Minibinder against an 8-oxo-dGTP diphosphatase: working through the interface one change at a time

The target is 8-oxo-dGTP diphosphatase from Bacillota, possibly only one domain of the full protein. Enzymes of this type clear oxidized guanine nucleotides before they can be built into DNA. The chemical problem is that the site is mixed. Strands and loops bring greasy side chains (valine, leucine, isoleucine, tryptophan, phenylalanine) right up against acids, a few basic residues and exposed loop backbone. A binder has to bury the first group without leaving the charges and polar backbone unanswered.

The binder is an 89-residue bundle of three helices. Helix 2 supplies most of the contacts, with helices 1 and 3 on either side of it. No binding was measured: the structures and the outcomes below are all output from a structure prediction model.

Each candidate was compared with the baseline, meaning the best design so far. A change predicted to help joined the baseline, and otherwise the baseline stayed put. Numbering runs sequentially along each chain.

Target sequence: MKTVDVVCGALIRNGKVMIARRVSDVSGGWYEFPGGKVEPGETGPEALKREWQEELGMEITDIQWLADGEDRQPDGLIRLRCYTCTSTQDPELRVHDDMVWTTPDHIYDWHFFESDRHLVEALKRRMEGDALHRQTGPQGDAG
Starting binder, the first baseline: SREEIRRRFRELVEELKEMAEEVLRFLREAGESAEEARRRFDKLIERVNRVIRFFEYALGEDEEEDRELLRRFQEFMRRVEERFEELMR

The two are predicted to dock like this:
Amino acid sequence: MKTVDVVCGALIRNGKVMIARRVSDVSGGWYEFPGGKVEPGETGPEALKREWQEELGMEITDIQWLADGEDRQPDGLIRLRCYTCTSTQDPELRVHDDMVWTTPDHIYDWHFFESDRHLVEALKRRMEGDALHRQTGPQGDAG
Amino acid sequence: SREEIRRRFRELVEELKEMAEEVLRFLREAGESAEEARRRFDKLIERVNRVIRFFEYALGEDEEEDRELLRRFQEFMRRVEERFEELMR
């Protein structure tokens, strides 16, 4: 059986990351990094751009691979790839019923998937690395 | 294929139903560890929501057959939640 490739995006703005809760979840839902299925012929970044436009009405830029999800195991069905991204637009919630700005240190103050903890840890390292470059390096916030 | 994905989803659903029955049985019989029962239930619900999200990604919601399969699973889990909360009182 072929696996289904899925992408998700961690939108970073002003030292925070956006998470959103889908309306269809049991028990009021859980927050996620928004995303969706990679369609035939798409790269991961192309799929992420399309999904964010469809779900949130947002154009995203600066898409960089962050980490892969770990839920390839007994399900074998889904392969998750997470990217960081940026945008200047505000979201339009089309399939989500809530959105919050948080940080890796506070993300679990919300009902956020524990199975995504390694993504949160990768995000924390990325965001700390970016802050250090902004503070000290010639390539601070150029990208 | 979509049919293979549906079959695998049905298998996951049956596994989760069995786990739900085990959590409910543990709570009824164990008695002393309400915190452990809550923790087990929360982990179950997280996995259920993860599976629902991936089902939506993998199959979409375009076909009535897929929507109905998802709806039935969500309703089952709602009833499990109700039974769990009743046992916790």

1. The first candidate was A58L, near the end of helix 2. Ala58 of the binder sat beside target Val4 and Lys37 but was too short to do much with either. If A58L is tested, it should come out ahead of the running best, so it joined the baseline. In the model, Leu58 packed against target Val4, and the neighboring binder Tyr57 gained a hydrogen bond from its backbone to target Lys37. The likely reason is size: leucine offers a greasy surface that alanine lacks.

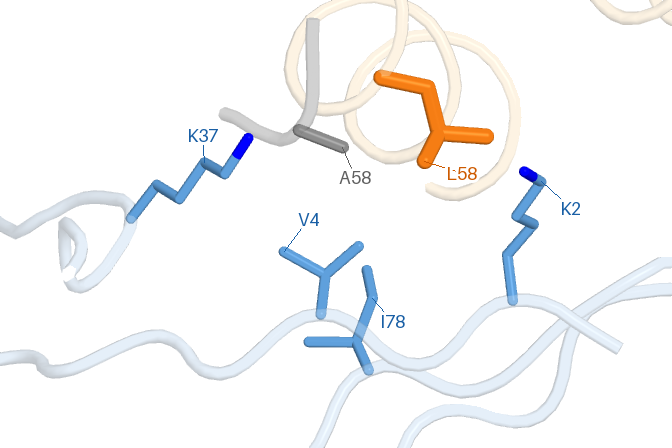
Close-up of A58L, with the old side chain in gray, the new one in orange and target residues Lys2, Val4, Lys37 and Ile78 in blue. In every panel, a dashed line is a polar contact in that particular model; the text goes by what most predictions agree on, which may be fewer bonds.

2. Next came L12R, on helix 1. Leu12 of the binder rested on target Pro74, in a loop that also carries the acid Asp75. Versus the running best, the L12R variant is probably the stronger binder, and by a large margin, so Arg12 was carried forward. It still lay against Pro74 in the model and added a salt bridge to target Asp75. Binder Phe55 also picked up contact with Asp75. Pairing a positive charge with an acid that leucine could not answer is the probable explanation.

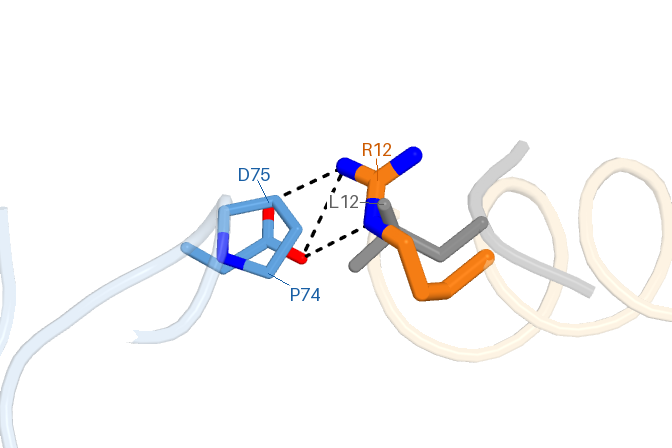
Close-up of L12R, showing target residues Pro74 and Asp75.

3. This candidate was N49P, in the middle of helix 2. Asn49 of the binder touched target Asp25 and Phe113, and its side chain hydrogen-bonded to the backbone of target Val26. Note: N49P is expected to weaken the complex with the target, and severely. The baseline kept Asn49. Pro49 lay against target Trp30 and Phe113, but the hydrogen bond to Val26 was gone, and binder Ile45 lost its contacts with Val26 and Trp30. Proline fits poorly inside a helix, which probably accounts for much of the damage.

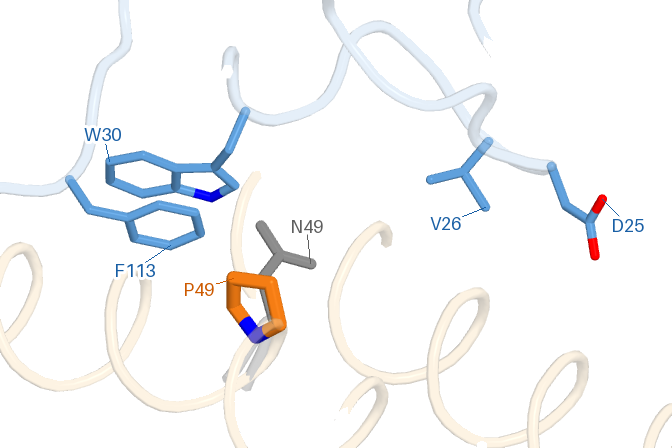
Close-up of N49P, showing target residues Asp25, Val26, Trp30 and Phe113.

4. Two changes were made together here, F54L on helix 2 and E81H on helix 3. Binder Phe54 packed against target Gln73, Asp75, Gly76 and Ile78, while binder Glu81 touched target Ser27 and hydrogen-bonded to it. Flagging F54L with E81H — probably tighter than the running best. Both were carried forward. Leu54 kept all four of the old contacts, and His81 still touched Ser27 but without the hydrogen bond. Binder Glu46 also lost hydrogen bonds to target Ser115. The contacts don't show where the gain came from, and the pair can't be split to credit either change.

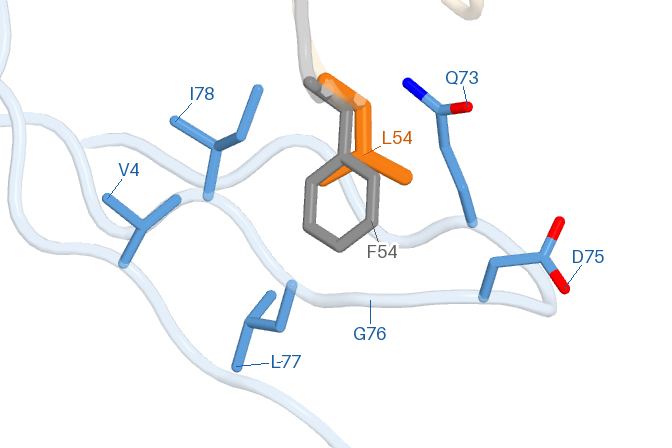
Close-up of F54L, showing target residues Val4, Gln73, Asp75, Gly76, Leu77 and Ile78.

5. Another pair followed, D42F and N49M, both on helix 2. Binder Asp42 hydrogen-bonded to target His111, and Asn49 had the same contacts with target Asp25, Phe113 and the Val26 backbone as before. If D42F and N49M are tested together, they should come out about level with the running best. Neither was adopted. Phe42 packed on target Trp30 and His111, and Met49 on Val26, Trp30 and Phe113. Binder Arg53 swapped its salt bridges with target Asp25 and Glu32 for one with Asp71. Added greasy contact may have offset the lost polar ones.

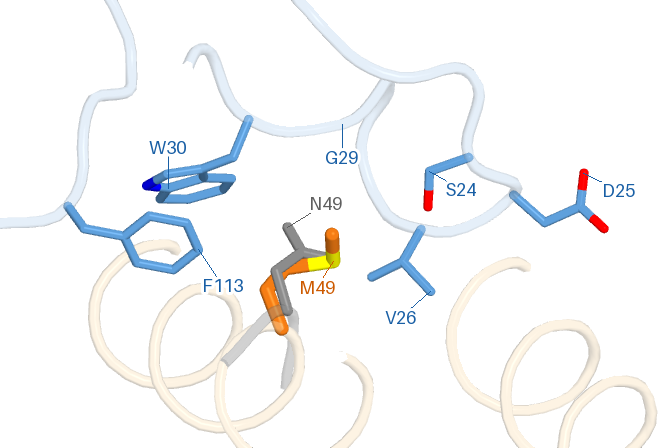
Close-up of N49M, showing target residues Ser24, Asp25, Val26, Gly29, Trp30 and Phe113.

6. N49D went back to position 49 alone. The Asn49 being replaced still contacted target Asp25 and Phe113 and hydrogen-bonded to the Val26 backbone. Versus the running best, the N49D variant is probably the weaker binder, by a wide margin, and the baseline was unchanged. Asp49 did form modelled hydrogen bonds with target Ser24, Ser27 and Trp30. It gave up the contacts with Asp25 and Phe113, however, and binder Arg53 lost its salt bridge to Asp25. A likely cause is the new negative charge placed close to the acidic Asp25.

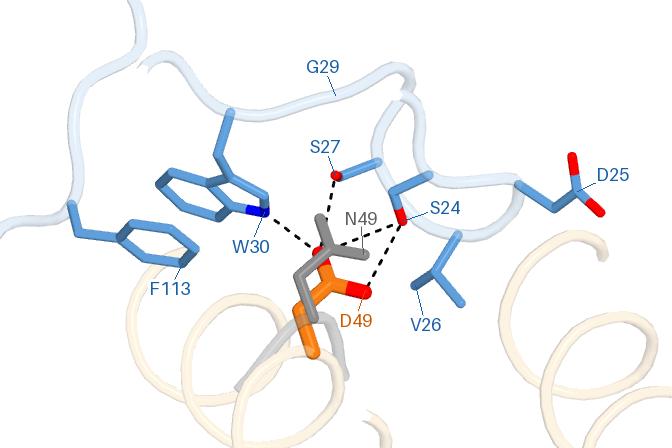
Close-up of N49D, showing target residues Ser24, Asp25, Val26, Ser27, Gly29, Trp30 and Phe113.

7. E82R reversed a charge on helix 3. Binder Glu82 had no steady contact with the target. Note: E82R is expected to leave the complex with the target essentially unchanged, so Glu82 stayed. Arg82 found no steady partner either. The only gain was elsewhere, where binder Glu46 came to rest on target Glu114. The position probably lies too far from the target for its charge to matter much.

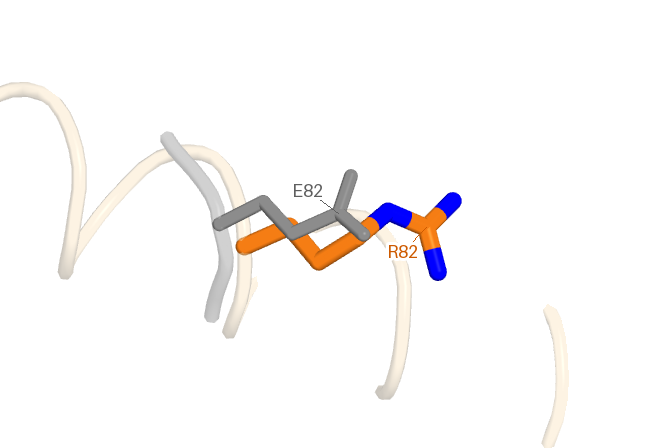
Close-up of E82R, where no target residue is close enough to be drawn.

8. D42F was then tried by itself, near the start of helix 2. Asp42 of the binder made a hydrogen bond to target His111 and nothing else. Flagging D42F — probably indistinguishable from the running best, and it was not carried forward. Phe42 packed against target Trp30 and His111. Aromatic contact seems to have replaced the hydrogen bond at roughly equal value.

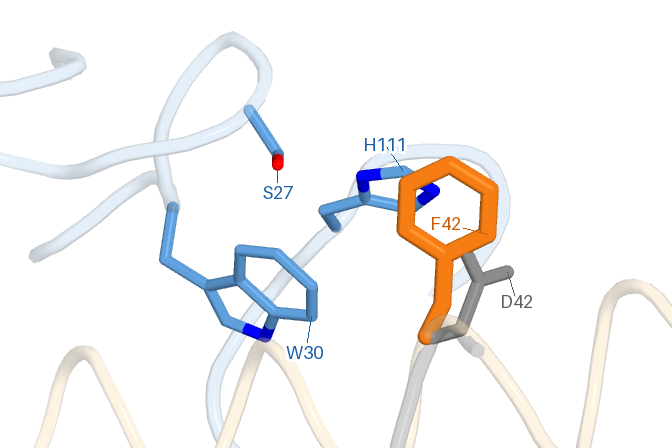
Close-up of D42F, showing target residues Ser27, Trp30 and His111.

9. I52V trimmed a side chain on helix 2. Binder Ile52 sat at the margin of the interface, with only slight contact to target Ser24 and Val26. If I52V is tested, it should come out about level with the running best, and Ile52 was kept. Val52 had slight contact with Ser24 alone. Small shifts appeared nearby, including binder Ile45 losing its contact with target Ser27. Removing one carbon from a residue that did so little probably cost little.

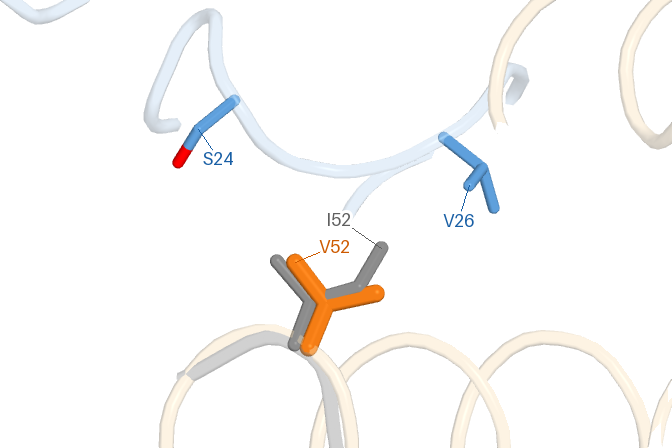
Close-up of I52V, showing target residues Ser24 and Val26.

10. N49T put a smaller polar residue at position 49 of helix 2. It replaced the Asn49 that touched target Asp25 and Phe113 and hydrogen-bonded to the Val26 backbone. Versus the running best, the N49T variant is probably the weaker binder, and Asn49 was retained. Thr49 kept only the contact with Phe113. Binder Arg53 lost its salt bridge to Asp25, and binder Gln74 lost its hydrogen bond to the Ser24 backbone. Threonine is probably too short to do asparagine's job here.

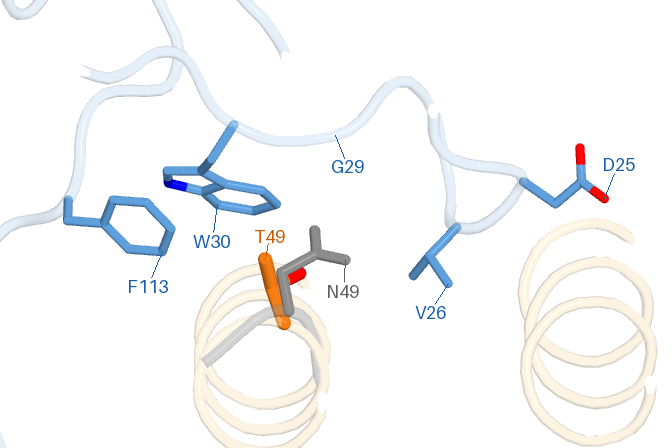
Close-up of N49T, showing target residues Asp25, Val26, Gly29, Trp30 and Phe113.

11. L54M exchanged one greasy side chain for another on helix 2. Binder Leu54 packed on target Gln73, Asp75, Gly76 and Ile78. Note: L54M is expected to weaken the complex with the target, and by a lot. Leu54 stayed in the baseline. Met54 still touched Gln73, Gly76 and Ile78, and traded Asp75 for Leu77. That is nearly the same set of contacts, so they don't explain so large a predicted loss.

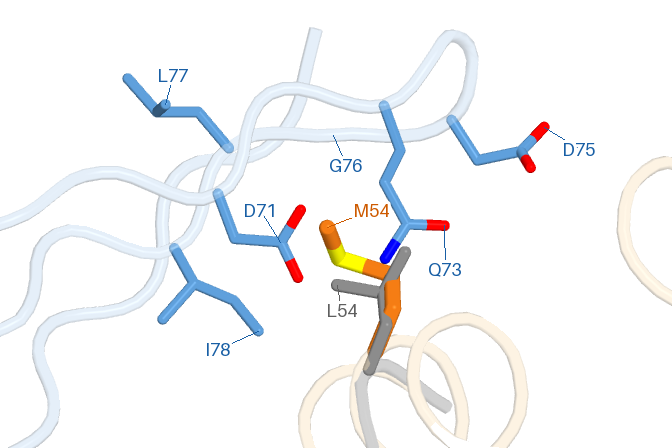
Close-up of L54M, showing target residues Asp71, Gln73, Asp75, Gly76, Leu77 and Ile78.

12. R53G removed a whole side chain from helix 2. Binder Arg53 formed salt bridges with target Asp25 and Glu32, hydrogen-bonded to the Trp30 backbone and packed on Phe113 and Arg22, the last despite their like charges. Flagging R53G — probably far looser than the running best, and Arg53 remained. The model gave no trustworthy placement for Gly53, so its new contacts can't be described. Glycine has no side chain to answer the two acids, which is the likely reason.

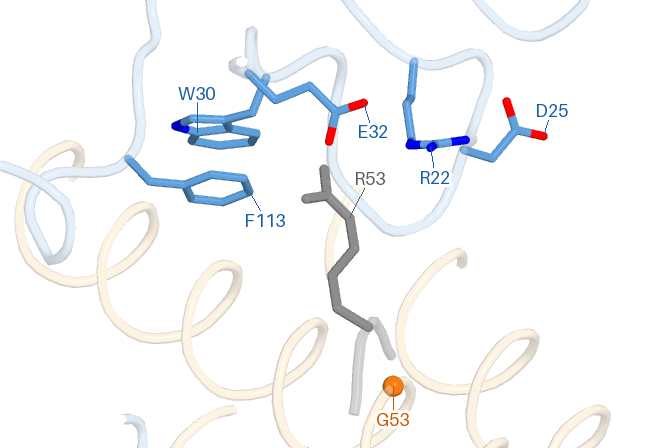
Close-up of R53G, showing target residues Arg22, Asp25, Trp30, Glu32 and Phe113.

13. R12M on helix 1 and I45P on helix 2 were made together. Binder Arg12 held the salt bridge to target Asp75, and binder Ile45 packed on target Val26, Ser27 and Trp30. If R12M and I45P are tested together, they should come out far behind the running best. The baseline was left alone. Neither Met12 nor Pro45 could be placed reliably in the model. Loss of a charge pair and a proline within a helix are both plausible causes, and this candidate can't separate them.

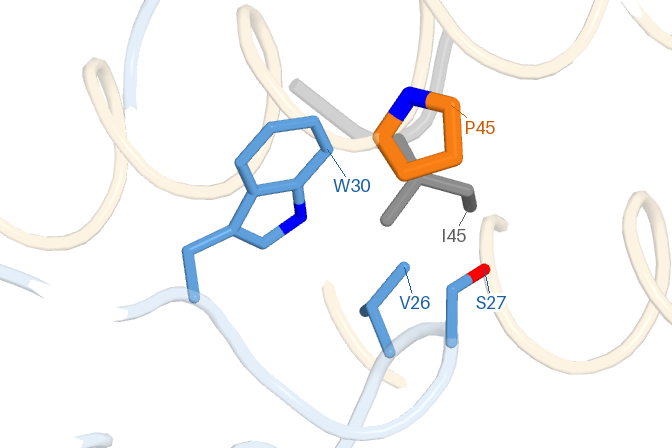
Close-up of I45P, showing target residues Val26, Ser27 and Trp30.

14. F41E and R50E put two acids on helix 2. Binder Phe41 made only slight contact with target Ser27. Binder Arg50 formed a salt bridge with target Asp71, packed on Phe113 and hydrogen-bonded to Gln73 through its own backbone. Versus the running best, the variant with F41E and R50E is probably the weaker binder, and neither change was kept. Glu41 had no steady contact. Glu50 kept Phe113 and the backbone hydrogen bond but not the salt bridge, although binder Arg53 moved to pair with Asp71. Reversing the charge opposite Asp71 is the likelier culprit, though the two changes were never separated.

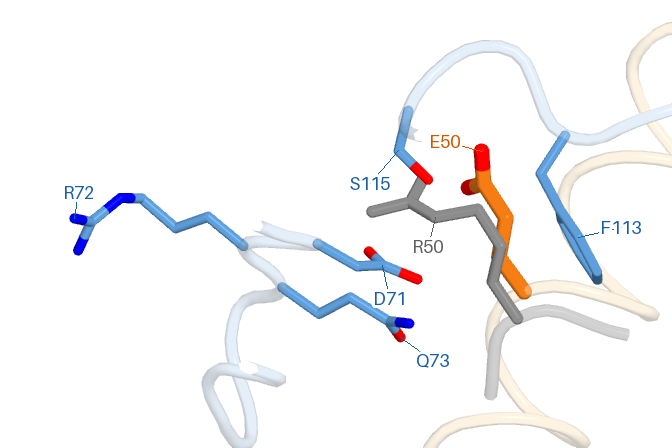
Close-up of R50E, showing target residues Asp71, Arg72, Gln73, Phe113 and Ser115.

15. M77I changed the shape of a greasy residue on helix 3. Binder Met77 packed on target Val26. Note: M77I is expected to weaken the complex with the target, so Met77 stayed. Ile77 still packed on Val26. The losses were on helix 2, where binder Ile45 no longer touched Val26 and binder Asp42 no longer hydrogen-bonded to His111. The contacts at position 77 itself don't account for the result.

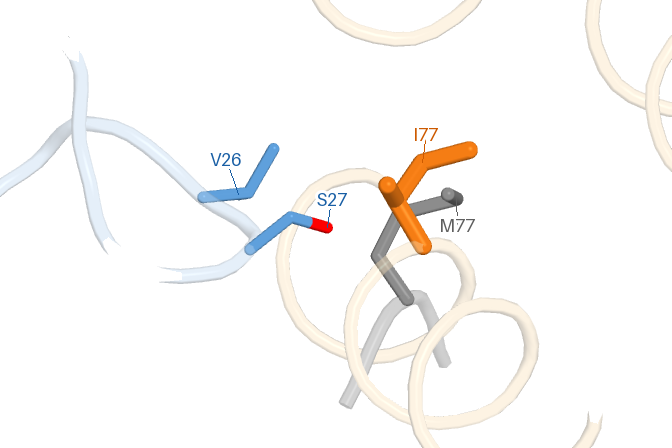
Close-up of M77I, showing target residues Val26 and Ser27.

16. N49F and V51I both enlarged side chains on helix 2. Asn49 had its usual contacts with target Asp25, Phe113 and the Val26 backbone, while binder Val51 only grazed target Gln73. Flagging N49F with V51I — probably looser than the running best, and neither was adopted. Phe49 spread over target Ser24, Val26, Gly29, Trp30 and Phe113, and Ile51 did no more than Val51 had. Binder Arg53 gave up its salt bridge to Asp25 for one with Asp71. More greasy contact evidently did not make up for the polar contacts lost, if those were the cause.

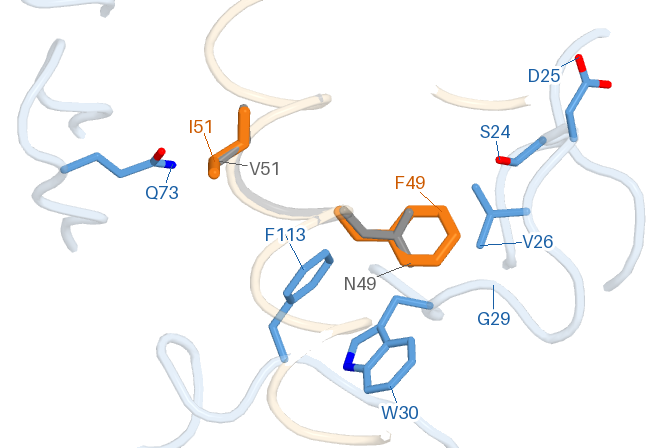
Close-up of N49F and V51I, showing target residues Ser24, Asp25, Val26, Gly29, Trp30, Gln73 and Phe113.

17. N49R and R50Y altered two neighbors on helix 2. Asn49 still hydrogen-bonded to the target Val26 backbone, and Arg50 still paired with target Asp71 and packed on Phe113. If N49R and R50Y are tested together, they should come out far behind the running best, and the baseline held. Neither new side chain had a dependable position in the model. Tyrosine can't replace the positive charge facing Asp71, which may be part of the reason, but the two effects can't be told apart.

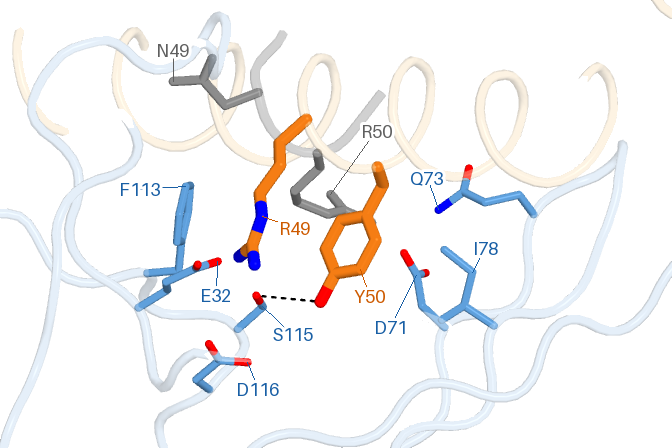
Close-up of N49R and R50Y, showing target residues Glu32, Asp71, Gln73, Ile78, Phe113, Ser115 and Asp116.

The overall best was therefore the baseline set by candidate 4, carrying A58L, L12R, F54L and E81H. It is predicted to bind far more tightly than the starting design, through an interface the model placed with confidence.

Final binder sequence: SREEIRRRFRERVEELKEMAEEVLRFLREAGESAEEARRRFDKLIERVNRVIRLFEYLLGEDEEEDRELLRRFQEFMRRVHERFEELMR

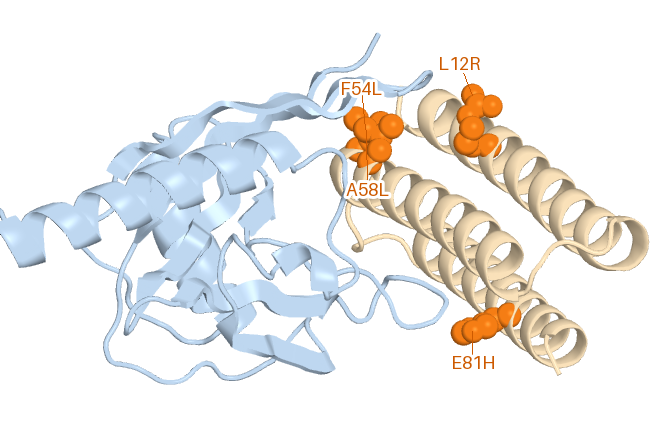
The whole final complex, with the target in pale blue, the binder in pale orange and the side chains that differ from the start as orange spheres.

What this target wants from a binder, as far as the predictions go, is a helix 2 that mixes greasy and charged residues, with support from both neighboring helices. They favor a positive charge at position 12, facing target Asp75, and arginine at 53, where it meets Asp25 and Glu32. Arginine at 50, opposite Asp71, also looks worth keeping, though both tests there came with a second change.

Leucine is favored over alanine at 58, near the strand carrying target Val4. It is also favored at 54, where methionine was predicted to be much worse. The case for leucine over phenylalanine there is less certain, because E81H arrived with it. Methionine suits position 77 better than isoleucine, next to target Val26.

Position 49 is the touchiest. Asparagine, with its hydrogen bond to the Val26 backbone, was never beaten. Proline, aspartate and threonine were each predicted to weaken binding on their own. Phenylalanine and arginine also fell short, but in company with other changes. Only methionine drew level, alongside a D42F that was neutral by itself.

The predictions advise against proline at 49 and probably at 45, an added acid close to Asp25, and the loss of arginine at 53. Positions 42, 52 and 82 tolerated the single changes tried, so they are the safer places to vary for other reasons.